The target is HapK, a REDY-like protein from Pseudonocardia.

Target sequence: MTYRVFFLNKLRPGVDPADYEAWIRRSDYPIVRSSPGIVSYDVTRIEGTLDEEGTPSVNYLEVIEVTDIDAYRATAKTPEFVKLLAEWGTYVELDEALHGGVIE

Starting nanobody sequence: EVQLLESGGGEVQPGGSLRLSCAASGFSLEDSINSWYRQAPGKQREWVSVIHDEASTEYAESVKGRFTISRDNAKNTLYLQMSSLRAEDTAVYYCARIALWESSNRFASWGQGTLVTVKP

A model of the two together, with the target as the first chain:
Amino acid sequence: MTYRVFFLNKLRPGVDPADYEAWIRRSDYPIVRSSPGIVSYDVTRIEGTLDEEGTPSVNYLEVIEVTDIDAYRATAKTPEFVKLLAEWGTYVELDEALHGGVIE
Amino acid sequence: EVQLLESGGGEVQPGGSLRLSCAASGFSLEDSINSWYRQAPGKQREWVSVIHDEASTEYAESVKGRFTISRDNAKNTLYLQMSSLRAEDTAVYYCARIALWESSNRFASWGQGTLVTVKP
């Protein structure tokens, strides 16, 4: 029923976090949040580990709530989304991409 | 092993043309999103063009109308035809694979790049 896609990302060396976050607000959020099959989309800047002792292994977590995984895959193939993903690749390296259903 | 090998770079006069090639192995280009990026000295890498299917292409505004991305699936090779080249097009050009539908963490793979120099 409730289905999610997760992206765990590291900033590429030399990328200013402010530049990436500006792009998220200007381009990423408007396009993804208005795409078919997308219920919601939020990007969280990872600020630390809960024990405060270590350095987080990733810098950003993206959570996309979708109507179903096939709807996400169809949306991800559209020209507008493809262009967005190509731009995204200039800011971050993907550490892991995951998907799954919520246990109710 | 996903491998991408760019070629076709070189020196050219302003207004000239070059065709870049990207030979792919270890995957089929037609099953992925393929892009060209470039990086000028001292600048961040920027997106240039993307192709998903033969009909689905997009370009950065700075190159639109001058560059054409294409793909030869039989040769598993991605191309960038560049024309009306300007000094600001001087950069190392990289091809990239974007693999969104795989469960693999290897979302984007990059080649080593090929240098394009447009003489002043």

All structures and outcomes here are computed predictions, and none has been tested by experiment.

## Trial 1: S103K, N105H, F107W

Q: What do S103K, N105H and F107W do in the binder's CDR3 loop, with the starting design as the baseline?

A: Predicted affinity stays about the same, so none is kept. Position 103 has no stable target contact either way, and His105 only grazes target Asp95, where Asn105 rested. Trp107 keeps target Leu94 but loses Trp88, while binder Trp101 picks up target Arg73.

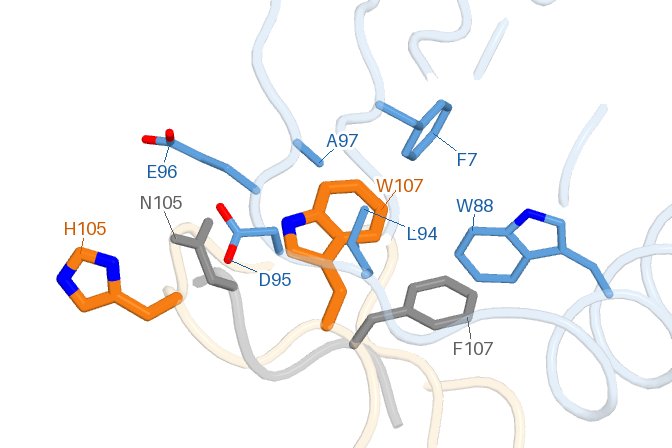
F107W and N105H near target Phe7, Trp88, Leu94 and Asp95, with old side chains gray, new ones orange and target residues blue. The close-ups each come from a single predicted structure, whose polar contacts are dashed; the description keeps to bonds found in a majority of the models.

## Trial 2: N105A

Q: What happens when N105A alone trims this binder side chain to a methyl group?

A: Predicted affinity hardly moves, and the baseline stands. Ala105 gives up target Asp95, and binder Trp47 loses target Glu87, which suggests that neither contact contributes much.

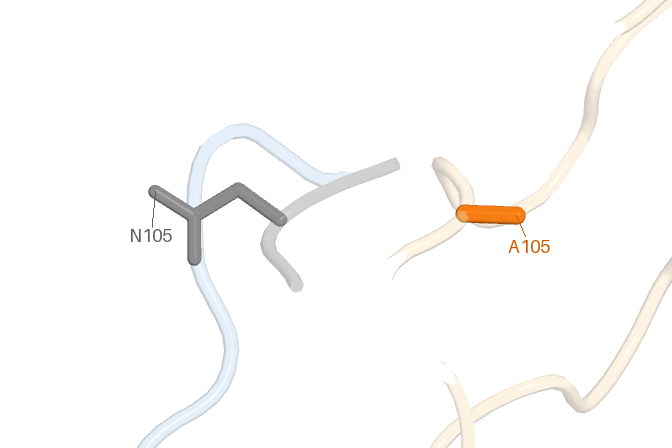
N105A, with the old binder overlaid on the new pose and no target residue near enough to draw.

## Trial 3: N105S

Q: How does the binder fare with a small hydroxyl side chain there, from N105S?

A: There is no real change in predicted affinity, so Asn105 remains. Ser105 leaves target Asp95 and merely brushes Leu94. Binder Trp47 again parts from target Glu87 without apparent cost.

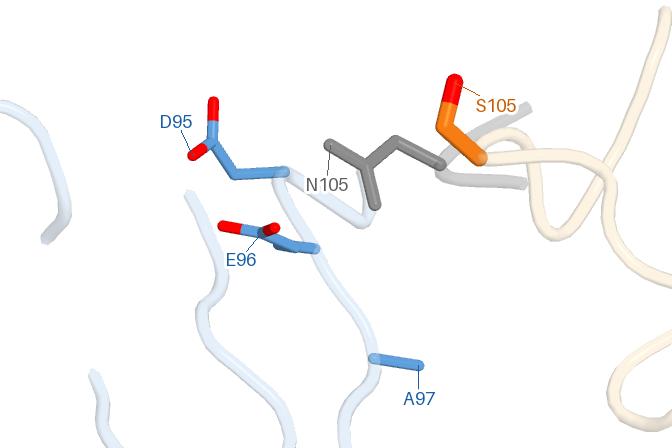
N105S beside target Asp95, Glu96 and Ala97.

## Trial 4: S35D, I98L, N105P

Q: What follows from S35D in the binder's CDR1, with I98L and N105P in CDR3?

A: Predicted affinity falls, and the set is dropped. In the baseline, binder Ile98 rests on target Ala86 and binder Ser35 lightly touches it. The variant cannot be placed reliably, so its contacts are unknown. Burying a charge beside that alanine may be costly, but the reshaped side chain at 98 or the rigid proline could also be responsible.

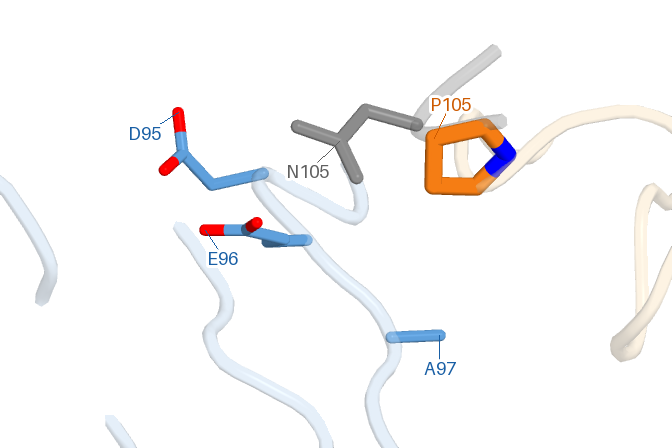
N105P with target Asp95, Glu96 and Ala97.

## Trial 5: H52L, W101F, N105R, F107L

Q: What is the effect of H52L in the binder's CDR2, plus W101F, N105R and F107L in CDR3?

A: Predicted affinity is about level, leaving the baseline in place. Leu52 keeps target Val82 and adds Lys77. The smaller ring of Phe101 trades target Lys77 for Phe7 and Tyr72, Leu107 trades target Trp88 for Ala97, and Arg105 loses target Asp95. The packing seems rearranged without net benefit.

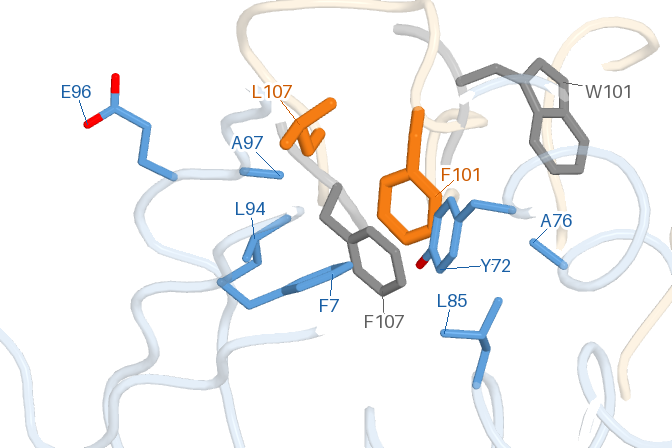
W101F and F107L among target Phe7, Tyr72, Ala76, Leu94 and Ala97.

## Trial 6: H52V, S56F, W101Q, N105R

Q: How does the binder respond to H52V and S56F in CDR2, with W101Q and N105R in CDR3?

A: Predicted affinity is essentially unchanged, and nothing carries forward. Val52 still meets target Val82, and Phe56 covers target Pro79 and Val82, where serine only skimmed the proline. Gln101 loses target Ala76 and Lys77 and just grazes Arg73, while Arg105 brushes target Asp95 and Glu96. A gain at 56 may offset a loss at 101.

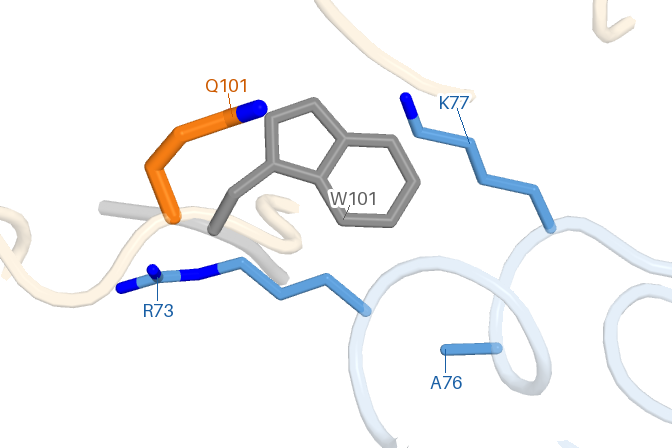
W101Q near target Arg73, Ala76 and Lys77.

## Trial 7: W101F, R106P, F107L

Q: What comes of W101F, R106P and F107L, all in the binder's CDR3?

A: Predicted affinity holds roughly steady, and the baseline is retained. Phe101 keeps target Ala76 and swaps Lys77 for Tyr72. Position 106 makes no lasting contact before or after. Leu107 preserves the contacts with target Trp88 and Leu94, so a nonpolar side chain without a ring appears adequate there.

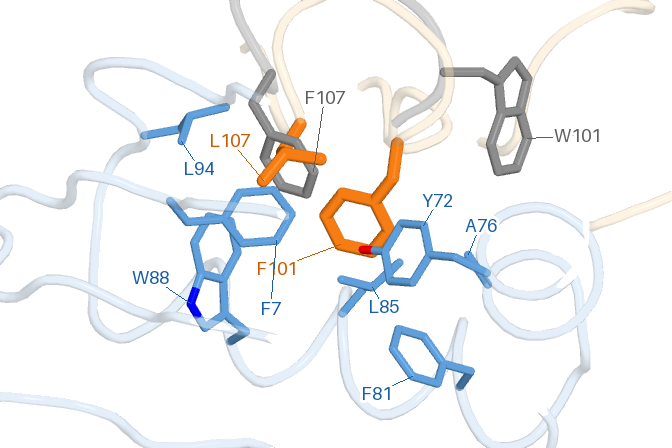
W101F and F107L with target Tyr72, Ala76, Trp88 and Leu94.

## Trial 8: S35K, I98L, L100I

Q: What happens with S35K in the binder's CDR1 and I98L and L100I in CDR3?

A: Predicted affinity is lower, so the baseline stays. Beforehand, binder Ser35 and Ile98 sit by target Ala86, and binder Leu100 lies on target Leu85. The variant has no dependable pose to explain the result. Like trial 4, it combines a charge at 35 with I98L, making both suspect without separating them.

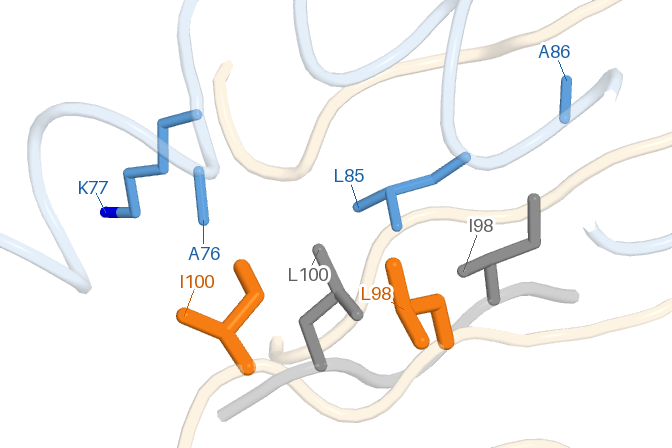
L100I and I98L with target Ala76, Lys77, Leu85 and Ala86.

## Trial 9: N105E

Q: What does a negative charge in the binder's CDR3 do, introduced by N105E alone?

A: It leaves predicted affinity much as it was and is not adopted. Glu105 lets go of target Asp95, and binder Trp47 loses target Glu87. With alanine, serine and glutamate each tolerated alone, position 105 looks peripheral.

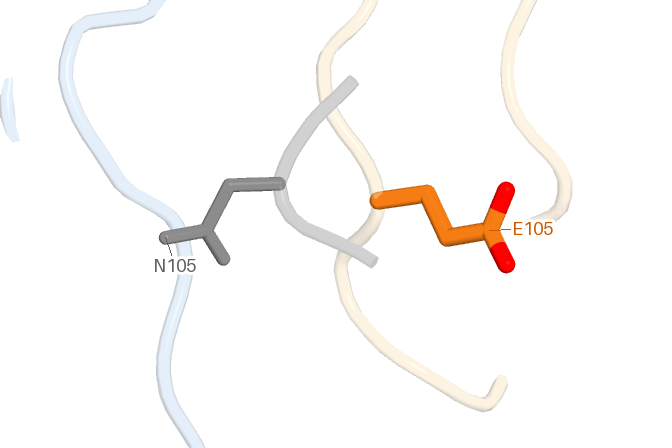
N105E, with the old binder superimposed on the new pose and no target residue within drawing range.

## Trial 10: A99S, W101F, N105E, F107L

Q: How do A99S, W101F, N105E and F107L act together in the binder's CDR3?

A: Predicted affinity is comparable, and the baseline continues. Neither Ser99 nor Glu105 engages the target steadily. Phe101 keeps target Ala76 and Lys77 and adds Arg73, while Leu107 retains target Trp88 and Leu94. These smaller nonpolar residues seem to do the same job as the originals.

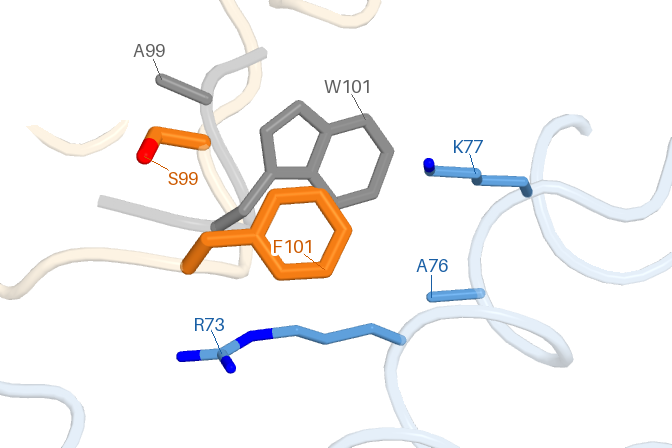
W101F and A99S with target Arg73, Ala76 and Lys77.

## Trial 11: E58F, W101F, N105E

Q: What results from E58F in the binder's CDR2, with W101F and N105E in CDR3?

A: No clear shift in predicted affinity appears, so the set is left behind. Phe58 lies on target Pro79 instead of Lys83, Phe101 keeps target Lys77 but loses Ala76, and Glu105 scarcely reaches target Asp95. The ring at 58 exchanges partners without extending its reach.

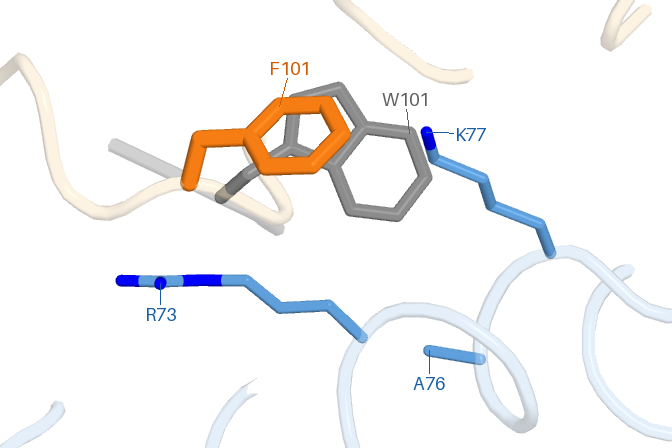
W101F beside target Arg73, Ala76 and Lys77.

## Trial 12: S56I, E58F, W101F

Q: What if the binder's E58F and W101F come with S56I in CDR2?

A: Predicted affinity rises, and this becomes the baseline. Ile56 covers target Pro79 and Val82, Phe58 spans target Pro79 and Lys83, and Phe101 meets target Tyr72, Arg73 and Lys77. Binder Tyr37 and Ile98 shift their packing from target Ala86 to Gly89 and Leu85, respectively, and binder Gln44 reaches target Gly14.

Comparison with trial 11 points to Ile56, perhaps forming a nonpolar patch with Phe58 over the target helix. No replacement is isolated, though, and Phe56 made similar contacts in trial 6 without a net gain.

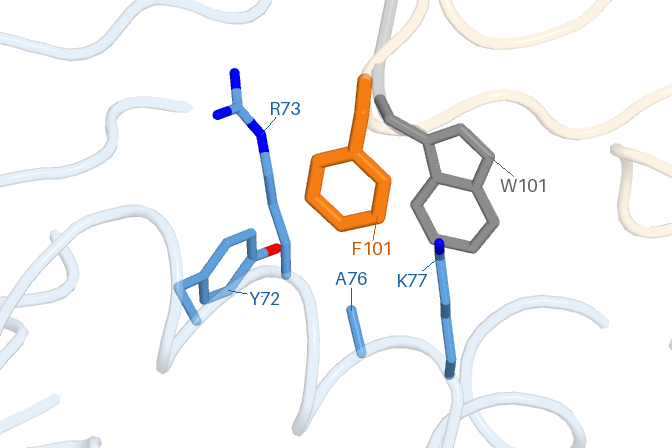
W101F near target Tyr72, Arg73, Ala76 and Lys77.

## Trial 13: A108F

Q: What does enlarging a binder CDR3 side chain with A108F do?

A: Predicted affinity is higher, and Phe108 joins the baseline. Alanine had no stable contact, whereas the ring reaches target Trp88 and Gly89. Binder Tyr37 and Ile98 regain target Ala86, and binder Arg45 meets target Arg12. This lone replacement earns the credit, probably by burying surface that alanine could not reach.

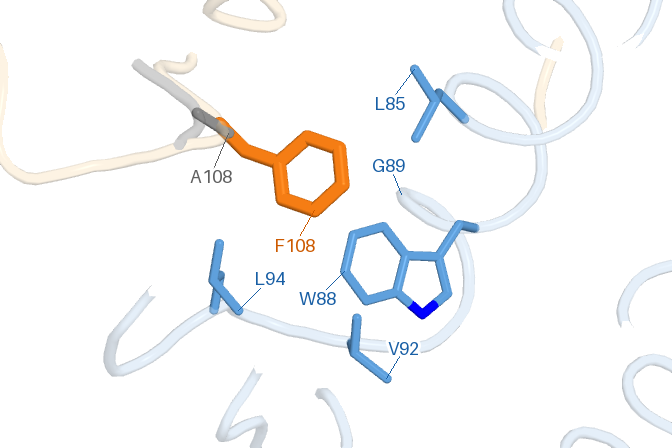
A108F among target Leu85, Trp88, Gly89, Val92 and Leu94.

## Trial 14: I56Y, R106M, F107N

Q: How does the binder fare with I56Y in CDR2 and R106M and F107N in CDR3?

A: Predicted affinity falls sharply, and all three are discarded. Tyr56 still rests on target Pro79, and position 106 remains unengaged. Phe107 nestled among target Phe7, Leu85, Trp88 and Leu94, but Asn107 holds none of them. Losing this hydrophobic cluster is the likeliest cause, consistent with the earlier tolerance of nonpolar leucine. A new hydrogen bond from binder His52 to the backbone of target Lys77 does not compensate.

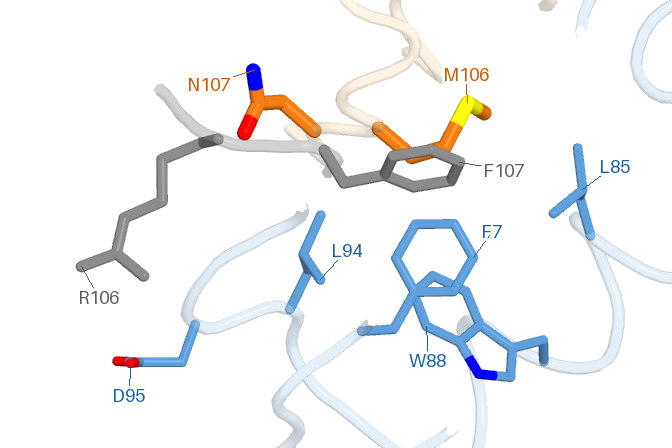
F107N and R106M with target Phe7, Leu85, Trp88 and Leu94.

## Trial 15: V50I, F58Y, L100P, R106Q

Q: What follows from V50I and F58Y in the binder's CDR2, with L100P and R106Q in CDR3?

A: The variant has lower predicted affinity and is set aside. Ile50 trades target Val82 for Lys83, Tyr58 keeps the same partners, Pro100 adds target Leu85, and Gln106 stays unengaged. Binder Tyr37 and Trp110 lose target Gly89, and binder Arg45 loses target Arg12. Extra bulk at 50 or a stiffer backbone at 100 may shift the framework, but the cause is unresolved.

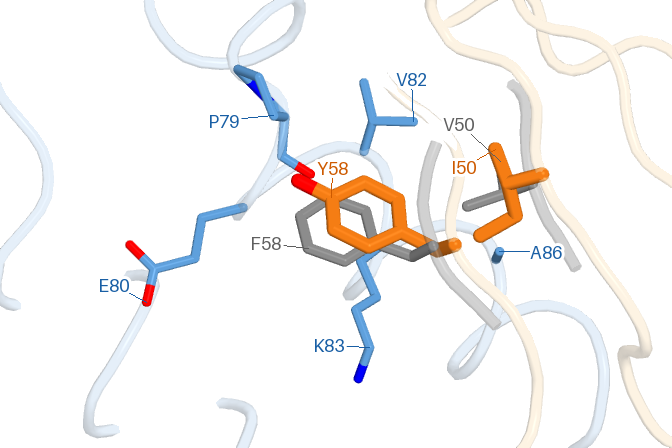
V50I and F58Y near target Pro79, Val82, Lys83 and Ala86.

## Trial 16: N34D, A99N, N105E, F108M

Q: What is the effect of N34D in the binder's CDR1, with A99N, N105E and F108M in CDR3?

A: Predicted affinity rises, and all four enter the baseline. Their own contacts do not explain it: positions 34, 99 and 105 have no stable partners before or after, and Met108 keeps target Trp88 but loses Gly89. Elsewhere, binder Phe101 trades packing against target Arg73 for Val5 and Phe7, and the backbone of binder Leu100 gains a hydrogen bond to that arginine. CDR3 may be settling differently, though no single replacement can be credited.

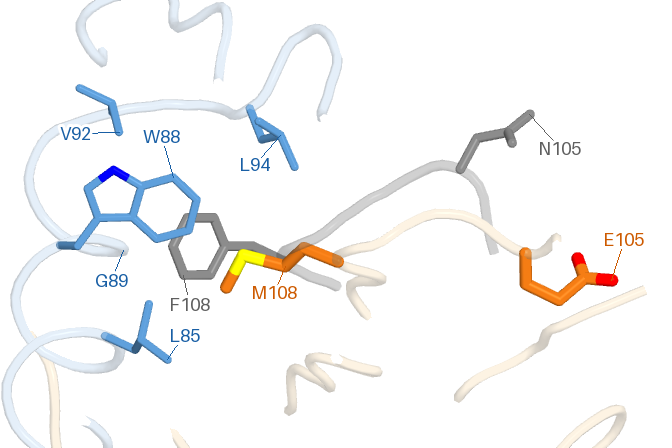
F108M and N105E with target Leu85, Trp88, Gly89 and Leu94.

## The resulting design

The overall best comes from trial 16, with far higher predicted affinity than the start. It carries N34D, S56I, E58F, A99N, W101F, N105E and A108M.

Final sequence: EVQLLESGGGEVQPGGSLRLSCAASGFSLEDSIDSWYRQAPGKQREWVSVIHDEAITFYAESVKGRFTISRDNAKNTLYLQMSSLRAEDTAVYYCARINLFESSERFMSWGQGTLVTVKP

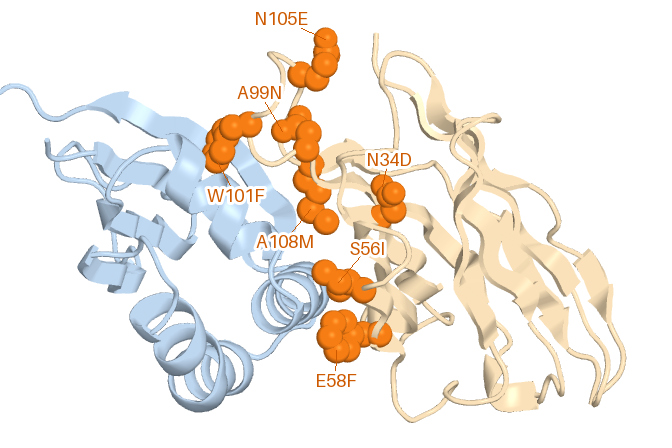
The whole final complex, with the target pale blue, the binder pale orange and side chains that differ from the start as orange spheres.

The predictions favor broad nonpolar coverage of the target's helices and neighbouring strands. In CDR3, that means a hydrophobic residue at 107 against target Trp88 and Leu94, and phenylalanine or methionine at 108 to reach that same tryptophan. An aromatic ring suits 101, where phenylalanine ends up among target residues including Val5, Phe7, Ile69 and Tyr72. In CDR2, Ile56 and Phe58 together cover target Pro79, Val82 and Lys83.

Unchanged binder residues complete the modelled interface. Framework Trp47 lies on target Lys83 and Ala86, framework Tyr37 and Gln44 hydrogen-bond to the target backbone at Ala86 and Gly14, respectively, and binder Glu102 forms salt bridges with target Arg73 and Lys77.

Binder position 105 tolerates varied side chains and offers little alone. The predictions argue most strongly against a small polar residue at 107. More tentatively, since these replacements came only in groups, they disfavor a charge at 35 combined with Leu98, and Ile50 combined with Pro100.